The target was a 4Fe-4S binding protein from Actinomycetota, or possibly one domain of it.

Target sequence: MSKDYAFSHDPKRCIKCYTCEIACKQWRGIDPGAFKLRRVYEVTTGSFPQVTRTFHSIACMHCPDAPCIPACSPGAISKNPADGIVRVDASKCNGCRECLEACPFSVPAFDSDGIMHLCDLCADRLAYGKQPICVEACPTHALRWRLSEKGCG

Starting minibinder sequence: QSPEEELRRLLEEYPPLHPEDAEPILRHEFIGLYIMELQEEYGFSEEEVEEALRRMERLLVRDASLSEMSEEFRRILRSR

Backbone model:
Amino acid sequence: MSKDYAFSHDPKRCIKCYTCEIACKQWRGIDPGAFKLRRVYEVTTGSFPQVTRTFHSIACMHCPDAPCIPACSPGAISKNPADGIVRVDASKCNGCRECLEACPFSVPAFDSDGIMHLCDLCADRLAYGKQPICVEACPTHALRWRLSEKGCG
Amino acid sequence: QSPEEELRRLLEEYPPLHPEDAEPILRHEFIGLYIMELQEEYGFSEEEVEEALRRMERLLVRDASLSEMSEEFRRILRSR
Repeated sequence: MSKDYAFSHDPKRCIKCYTCEIACKQWRGIDPGAFKLRRVYEVTTGSFPQVTRTFHSIACMHCPDAPCIPACSPGAISKNPADGIVRVDASKCNGCRECLEACPFSVPAFDSDGIMHLCDLCADRLAYGKQPICVEACPTHALRWRLSEKGCG
Repeated sequence: QSPEEELRRLLEEYPPLHPEDAEPILRHEFIGLYIMELQEEYGFSEEEVEEALRRMERLLVRDASLSEMSEEFRRILRSR
């Protein structure tokens, strides 16, 4: 039986502080700069002066039927049935970016060598019974995490 | 209304679940509140925010104090 994890994010609580990005980079040893596995962004709706801004945080959702997997012709992307985590074999990635176009959340991230990386659900923290660092660090609890049978959504 | 006072209020309302993570989380959130302030109070563009994030994150890598982070925030404002 595979696990299906889901992040959820409440835009009404999010204050666009980027703390989730900062914490993720620190926990994963990602250098300062544009490469990131979790990203914060803004959506603006309505028309001036009745404009509504909402803030969002997204990373890999570890989908049950991850469309990035069949899109990856070199076979670099797989989902481990034991933990439900979608992972990238960097030695097989050719940098073609097809996974980015296939992902409904556009979360595949490419390092300076063009190799794709994804959030790994903070698997080391999960092993100690903790939640992903981005969820733990979110000051308004806008970002949450749970086991979900629904998958990407 | 200082970032430190806002952070303290948020931590009281939404404390971390694991106290051993509180210190690193406090440092992440301290920078986060500065980044929010640059956007809301000073109107920094997305490019300016990206540069500010890079500078503040570099301080985290060096294990900088909260005082050093406050000084960098003021330098970012002065350099605009």

All structures and effects on binding described here were computed, and none has been tested by experiment.

The first variant, Asp21Ser, replaced an aspartate in the binder's second helix that formed salt bridges with the target's Arg125 and Lys130, while also lying near its like-charged Glu136. Predicted affinity fell, and the complex could not be modeled reliably. A short, neutral serine probably could not stand in for a carboxylate between these positive groups.

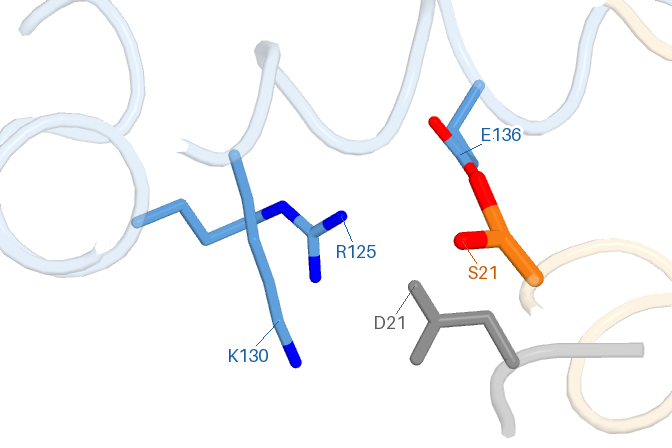
Asp21Ser beside the target's Arg125, Lys130 and Glu136, with the old side chain gray, the new one orange and target residues blue. Only one of the repeated predictions is pictured each time, with dashes for its possible hydrogen bonds; the description keeps to bonds found in a majority of the models.

Pro16Val altered a binder loop residue that only grazed the target's Glu136. The result was a large predicted loss, with no dependable binding geometry. So faint a contact does not explain this, but proline restricts the backbone and may have held the loop in shape.

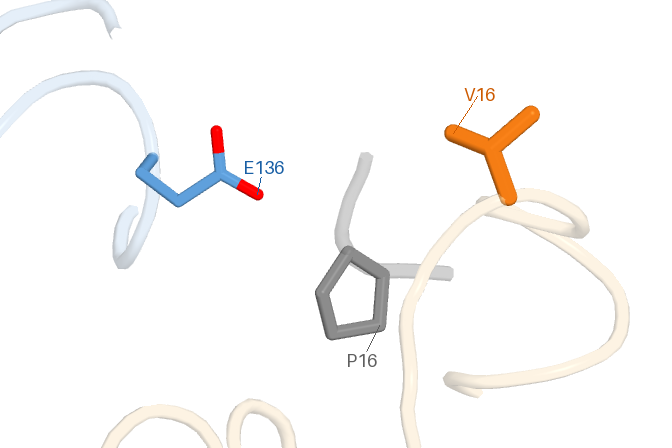
Pro16Val, overlaid on the earlier pose, near the target's Glu136.

Glu20Leu removed a salt bridge between the binder's second helix and the target's Lys130. This variant came out far behind in the prediction, its placement uncertain. Leucine offers nothing to a lysine's ammonium group, which suggested that the position needed a polar partner for it.

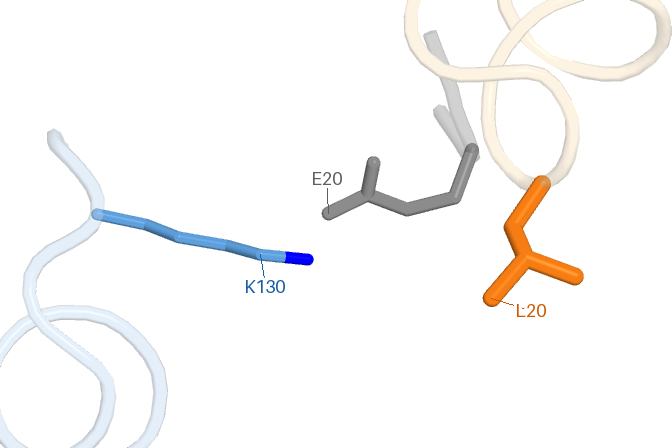
Glu20Leu, overlaid on the earlier pose, with the target's Lys130.

In the binder's third helix, Val61Asp changed a residue that rested against the target's Pro32. The substitution was computed to be highly unfavorable and left the binding mode unresolved. A carboxylate pressed against a proline ring would likely lose water without gaining a partner.

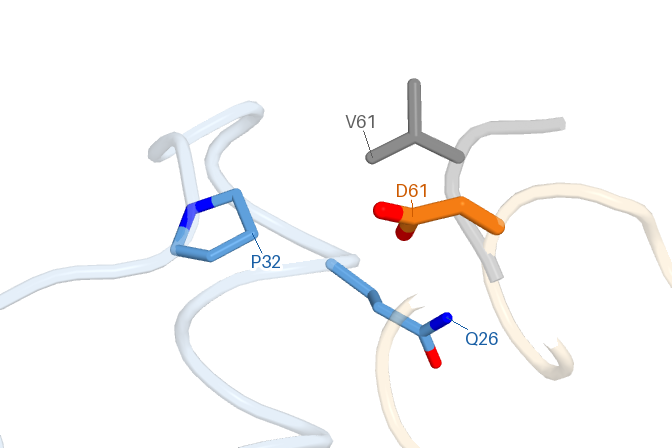
Val61Asp with the target's Gln26 and Pro32.

Gln39Glu put a charge on a second-helix residue that lay against the target's Lys16 and hydrogen-bonded to it, including to its backbone. Predicted affinity fell sharply, and no trustworthy complex emerged. Glutamate might seem suited to a lysine, but it lacks the amide hydrogens that glutamine was probably donating to the backbone.

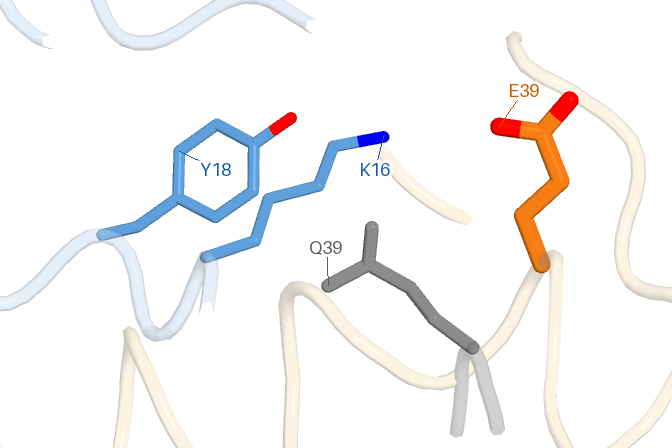
Gln39Glu, overlaid on the earlier pose, beside the target's Lys16 and Tyr18.

Tyr14Arg replaced a binder loop tyrosine that hydrogen-bonded to the target's Arg13 and leaned on its His141. This brought a large predicted gain, and the variant became the parent sequence. Arg14 itself made no persistent contact. The binder's Leu17 traded a backbone hydrogen bond to the target's Glu136 for packing against it, and the binder's Glu50 came near the target's like-charged Glu21. These shifts hardly account for the gain, though losing the ring may have let the loop settle differently.

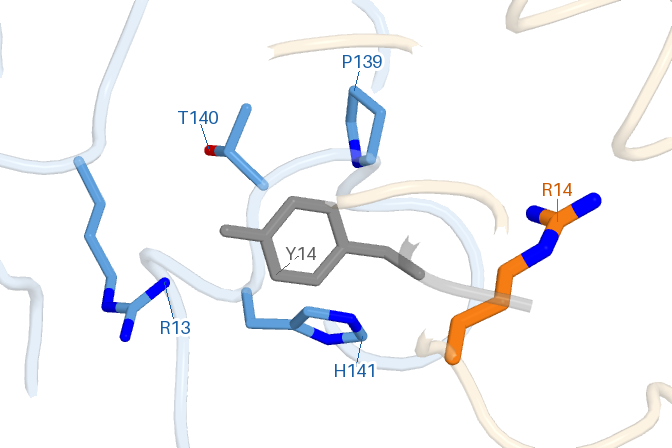
Tyr14Arg with the target's Arg13, Pro139, Thr140 and His141.

Glu20Arg reversed the charge of the binder residue paired with the target's Lys130. It was predicted to diminish binding severely, and the model gave no clear arrangement of the chains. Repulsion between arginine and lysine was the likely cause.

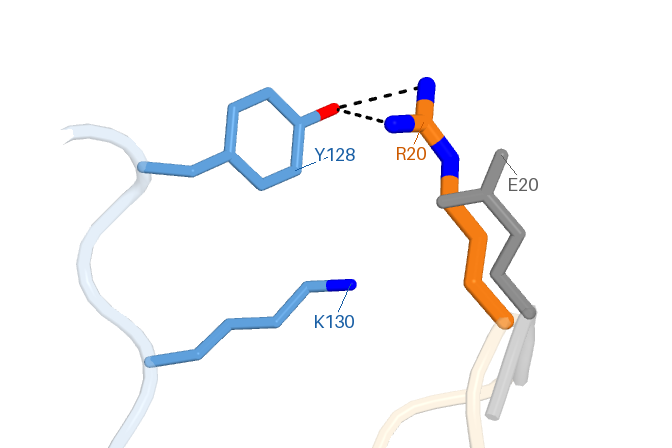
Glu20Arg near the target's Tyr128 and Lys130.

Glu29Gln neutralized a second-helix residue that, in the parent sequence, only brushed the target's Thr19, Ala137 and Pro139. Predicted affinity rose, and the substitution was kept. Gln29 packed against the target's Thr19 and hydrogen-bonded to the backbone of its Ala137, plausibly because an amide can donate to a carbonyl where a carboxylate cannot. The binder's Arg14 also gained a hydrogen bond to the backbone of the target's Glu136, and its Arg54 reached the target's Gly33.

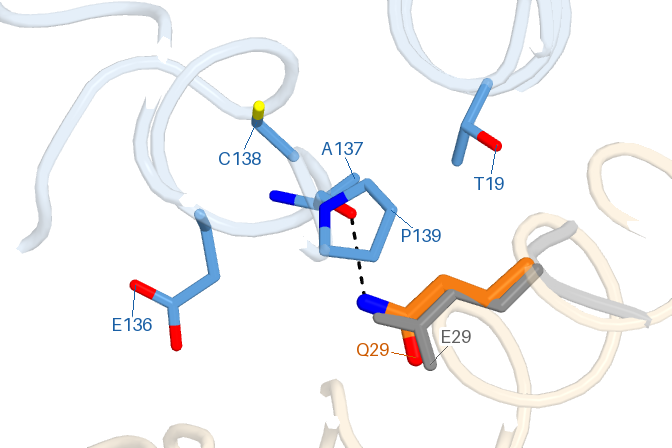
Glu29Gln with the target's Thr19, Ala137 and Pro139.

The next variant combined Ile35Arg, Met36Val and Arg54Phe. On the target, Ile35 had contacted Tyr18, Met36 had covered Ile15 and Cys17, and Arg54 had lain over Pro32 and Gly33. Together the substitutions produced a large predicted loss and an ill-defined complex. Putting a charge into the nonpolar contact at position 35 was a plausible cause, but no substitution was tested alone.

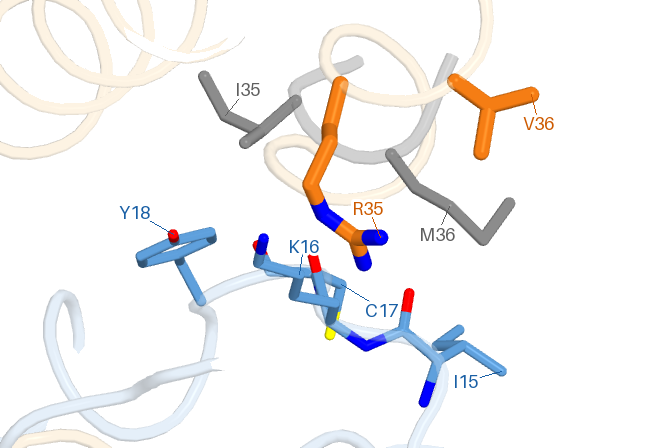
Met36Val and Ile35Arg, overlaid on the earlier pose, with the target's Ile15, Lys16, Cys17 and Tyr18.

Leu53Tyr and Leu60Phe enlarged two residues of the binder's third helix, the first lying against the target's Tyr18 and Ile22 and the second against its Gln26. The pair was computed to be strongly unfavorable, with no reliable docking. Either ring, or both, may have been too bulky for a space that leucine filled.

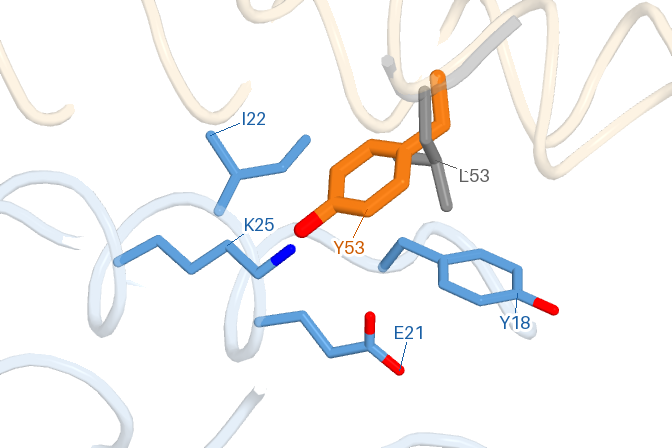
Leu53Tyr with the target's Tyr18, Glu21, Ile22 and Lys25.

Arg14Met was paired with Arg54Tyr. Arg14 had by then been hydrogen-bonding to the backbone of the target's Glu136 and Cys138, while Arg54 lay over its Pro32 and Gly33. Predicted affinity was essentially unchanged, and the parent sequence stood. Met14 packed against the target's Pro139, and Tyr54 against its Pro32. Unless the effects canceled, neither arginine was essential, and the earlier gain at position 14 may have owed more to removing tyrosine.

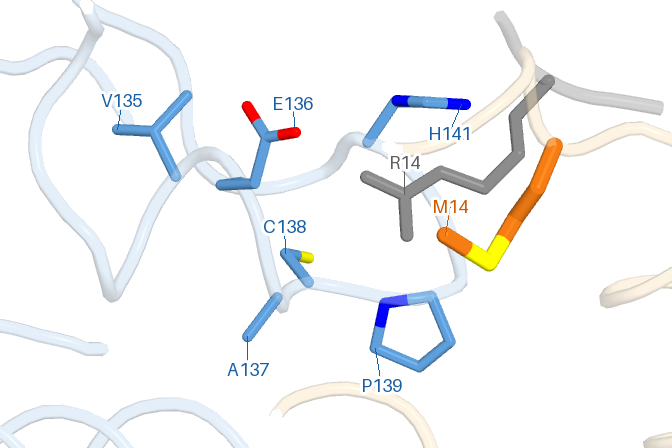
Arg14Met beside the target's Glu136, Cys138 and Pro139.

Asp21Ala stripped away the binder carboxylate that bridged the target's Arg125 and Lys130. The variant came out behind in the prediction. Ala21 held no lasting contact, and the binder's Arg14 and His18 lost their backbone-mediated hydrogen bonds to the target's Glu136. New hydrogen bonds from the binder's His28 and Glu46 to the target's Gln26 and Tyr18, respectively, evidently did not compensate. As with serine, the missing charge was the likely cause.

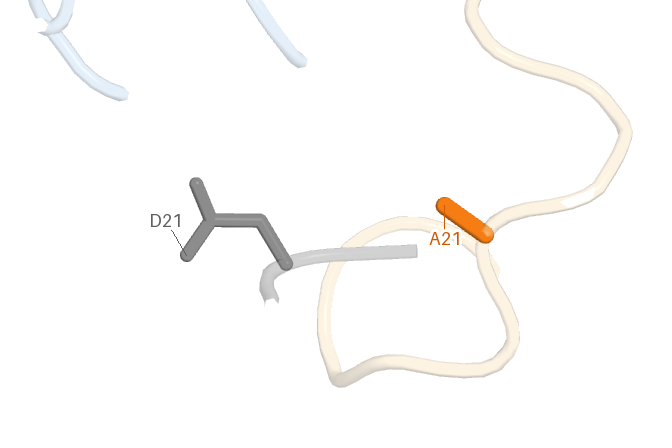
Asp21Ala, with the old binder overlaid on the new pose and no target residue near enough to be drawn.

His28Tyr and Met36Val changed two second-helix residues, the histidine lying against the target's Ile22, Ala23 and Gln26 and the methionine against its Ile15 and Cys17. They were predicted to boost binding, and both entered the parent sequence. Each new residue kept the same partners, although the binder's Gln29 stopped packing on the target's Thr19. The larger ring may have covered the target helix better, but the credit could not be divided. Valine at position 36 was thus unlikely to have been the sole cause of the earlier triple variant's loss.

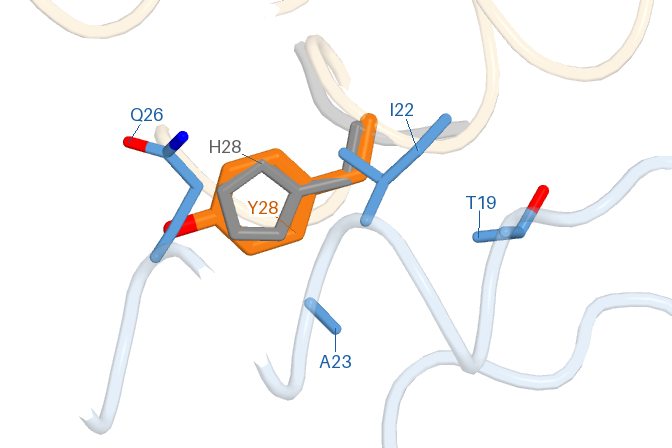
His28Tyr against the target's Thr19, Ile22, Ala23 and Gln26.

Arg54Val shortened the third-helix side chain lying over the target's Pro32 and Gly33. The prediction showed no appreciable change, and arginine stayed. Valine scarcely reached either residue, so this contact appeared to contribute little.

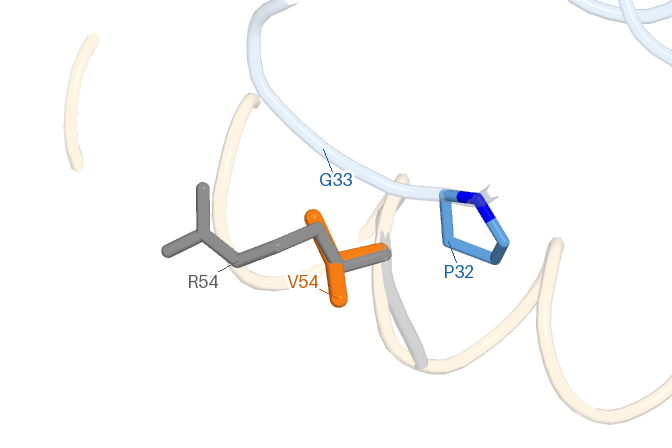
Arg54Val with the target's Pro32 and Gly33.

Pro15Asn replaced a binder loop proline that rested on the target's His141. It was computed to be roughly neutral and was not retained. Asn15 found no regular partner, suggesting that this proline and its contact were dispensable, unlike the neighboring Pro16.

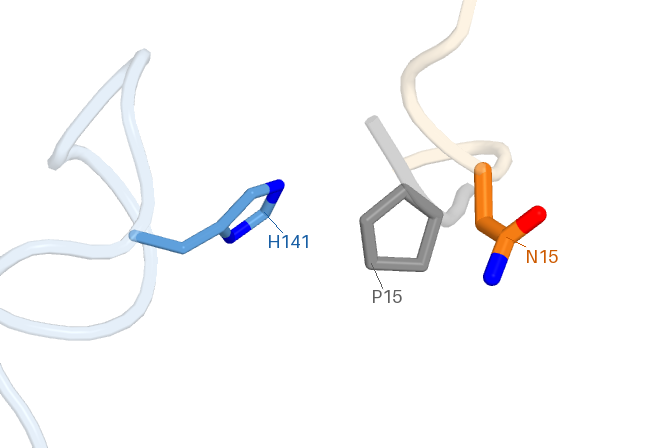
Pro15Asn near the target's His141.

Glu20Gln turned the binder carboxylate paired with the target's Lys130 into an amide. Predicted affinity held steady, and the parent sequence kept glutamate. Gln20 hydrogen-bonded to the same lysine, while the binder's Arg14 picked up a hydrogen bond to the backbone of the target's Cys138. A hydrogen-bond acceptor, which neither leucine nor arginine had supplied, apparently sufficed without a full charge.

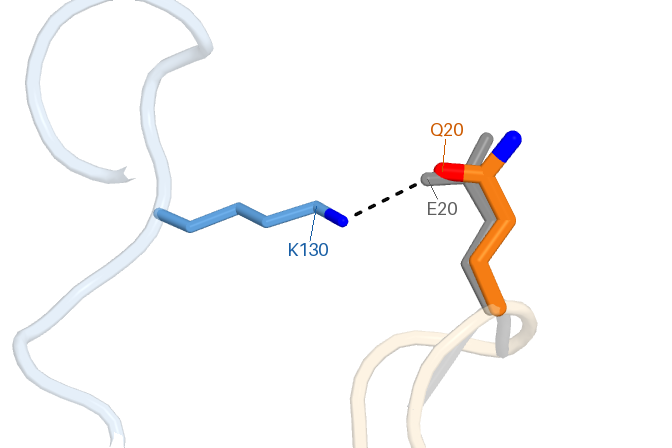
Glu20Gln with the target's Lys130.

Glu6Arg, Phe30Leu and Ser67Ala, in the binder's first, second and fourth helices, changed residues with no sustained target contact. The combination came out ahead in the prediction and became the parent sequence. Arg6 just reached the target's Ile15, while Leu30 and Ala67 still made no stable contact. The binder's Arg14 hydrogen-bonded to the backbone of the target's Cys138, and its Gln29 lost contact with the target's Pro139. These contacts explain little, and the benefit may have arisen within the binder's own fold.

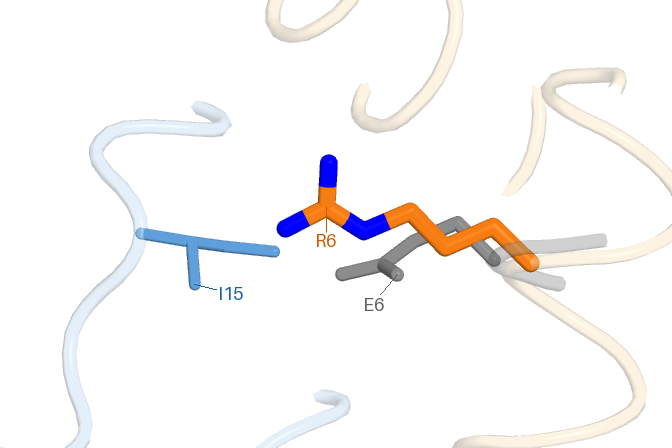
Glu6Arg near the target's Ile15.

Val36Ala trimmed the binder residue covering the target's Ile15 and Cys17. There was neither a clear predicted gain nor a loss, so valine remained. Ala36 touched only the target's Cys17, and the binder's Arg58 slipped off the target's Pro32. Position 36 seemed to accept nonpolar side chains of quite different sizes.

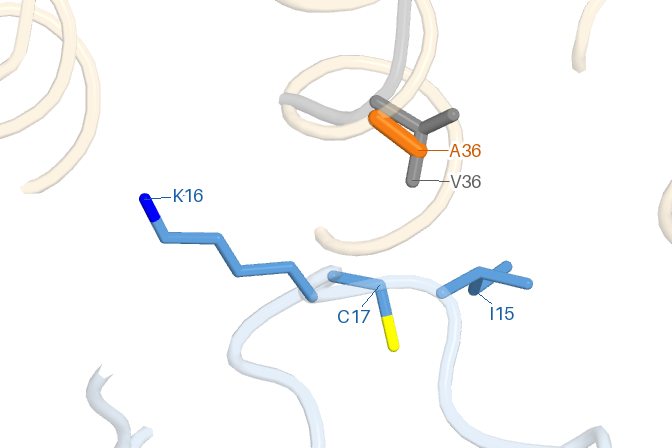
Val36Ala with the target's Ile15, Lys16 and Cys17.

Leu10Val, Glu20Met and Glu46Ile were made together. Leu10 had packed against the target's Thr140, Glu20 had paired with its Lys130, and Glu46 had formed a salt bridge with its Lys16 while lying near its Glu42. Predicted affinity fell, and the variant was set aside. Val10 shifted to the target's Pro139, while Met20 and Ile46 only skimmed its Lys130 and Glu42, respectively, and the binder's Gln39 gained packing against the target's Lys16. Depriving both lysines of their carboxylate partners probably mattered, although the individual effects were not separated.

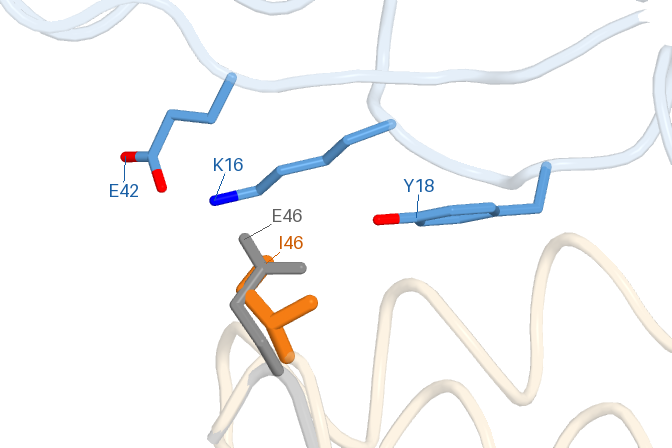
Glu46Ile with the target's Lys16, Tyr18 and Glu42.

The best design overall carried Glu6Arg, Tyr14Arg, His28Tyr, Glu29Gln, Phe30Leu, Met36Val and Ser67Ala. It came out far ahead of the starting sequence in the prediction, with a confidently modeled interface.

Final minibinder sequence: QSPEERLRRLLEERPPLHPEDAEPILRYQLIGLYIVELQEEYGFSEEEVEEALRRMERLLVRDASLAEMSEEFRRILRSR

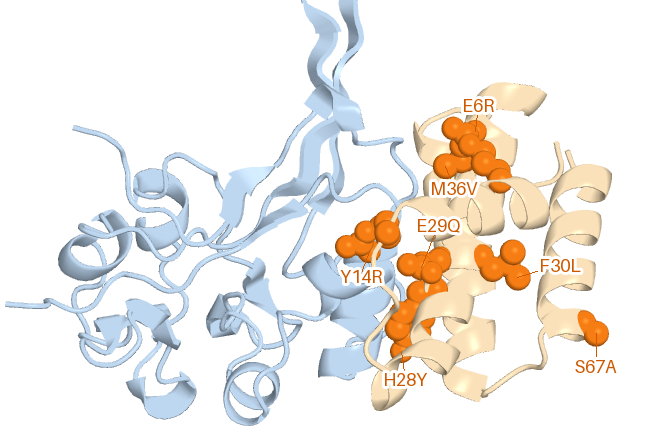
The final complex, with the target pale blue, the binder pale orange and the side chains that differ from the start as orange spheres.

Against this target, the predictions favored a binder with specific polar partners around a nonpolar contact surface. The target's Arg125 and Lys130 called for aspartate at binder position 21, and its Lys130 for an acceptor, glutamate or glutamine, at position 20. Glutamine was preferred to glutamate at positions 29 and 39, where it bonded to the backbone of the target's Ala137 and Lys16.

The favored nonpolar surface placed the binder's Tyr28, Ile35 and Leu53 over the target's Tyr18 and Ile22, its Leu60 against the target's Gln26, and its Val61 on the target's Pro32, although only the last of these positions was varied alone. In the binder's loop, proline was favored at position 16 and arginine over tyrosine at 14, while positions 15, 36 and 54 allowed some latitude.

The predictions argued against removing the charge at binder position 21, placing a hydrophobic or positive residue at 20, or adding a carboxylate at 39 or 61. On the weaker evidence of combined substitutions, they also disfavored arginine at 35, aromatic rings at 53 and 60, and loss of the salt bridge at 46.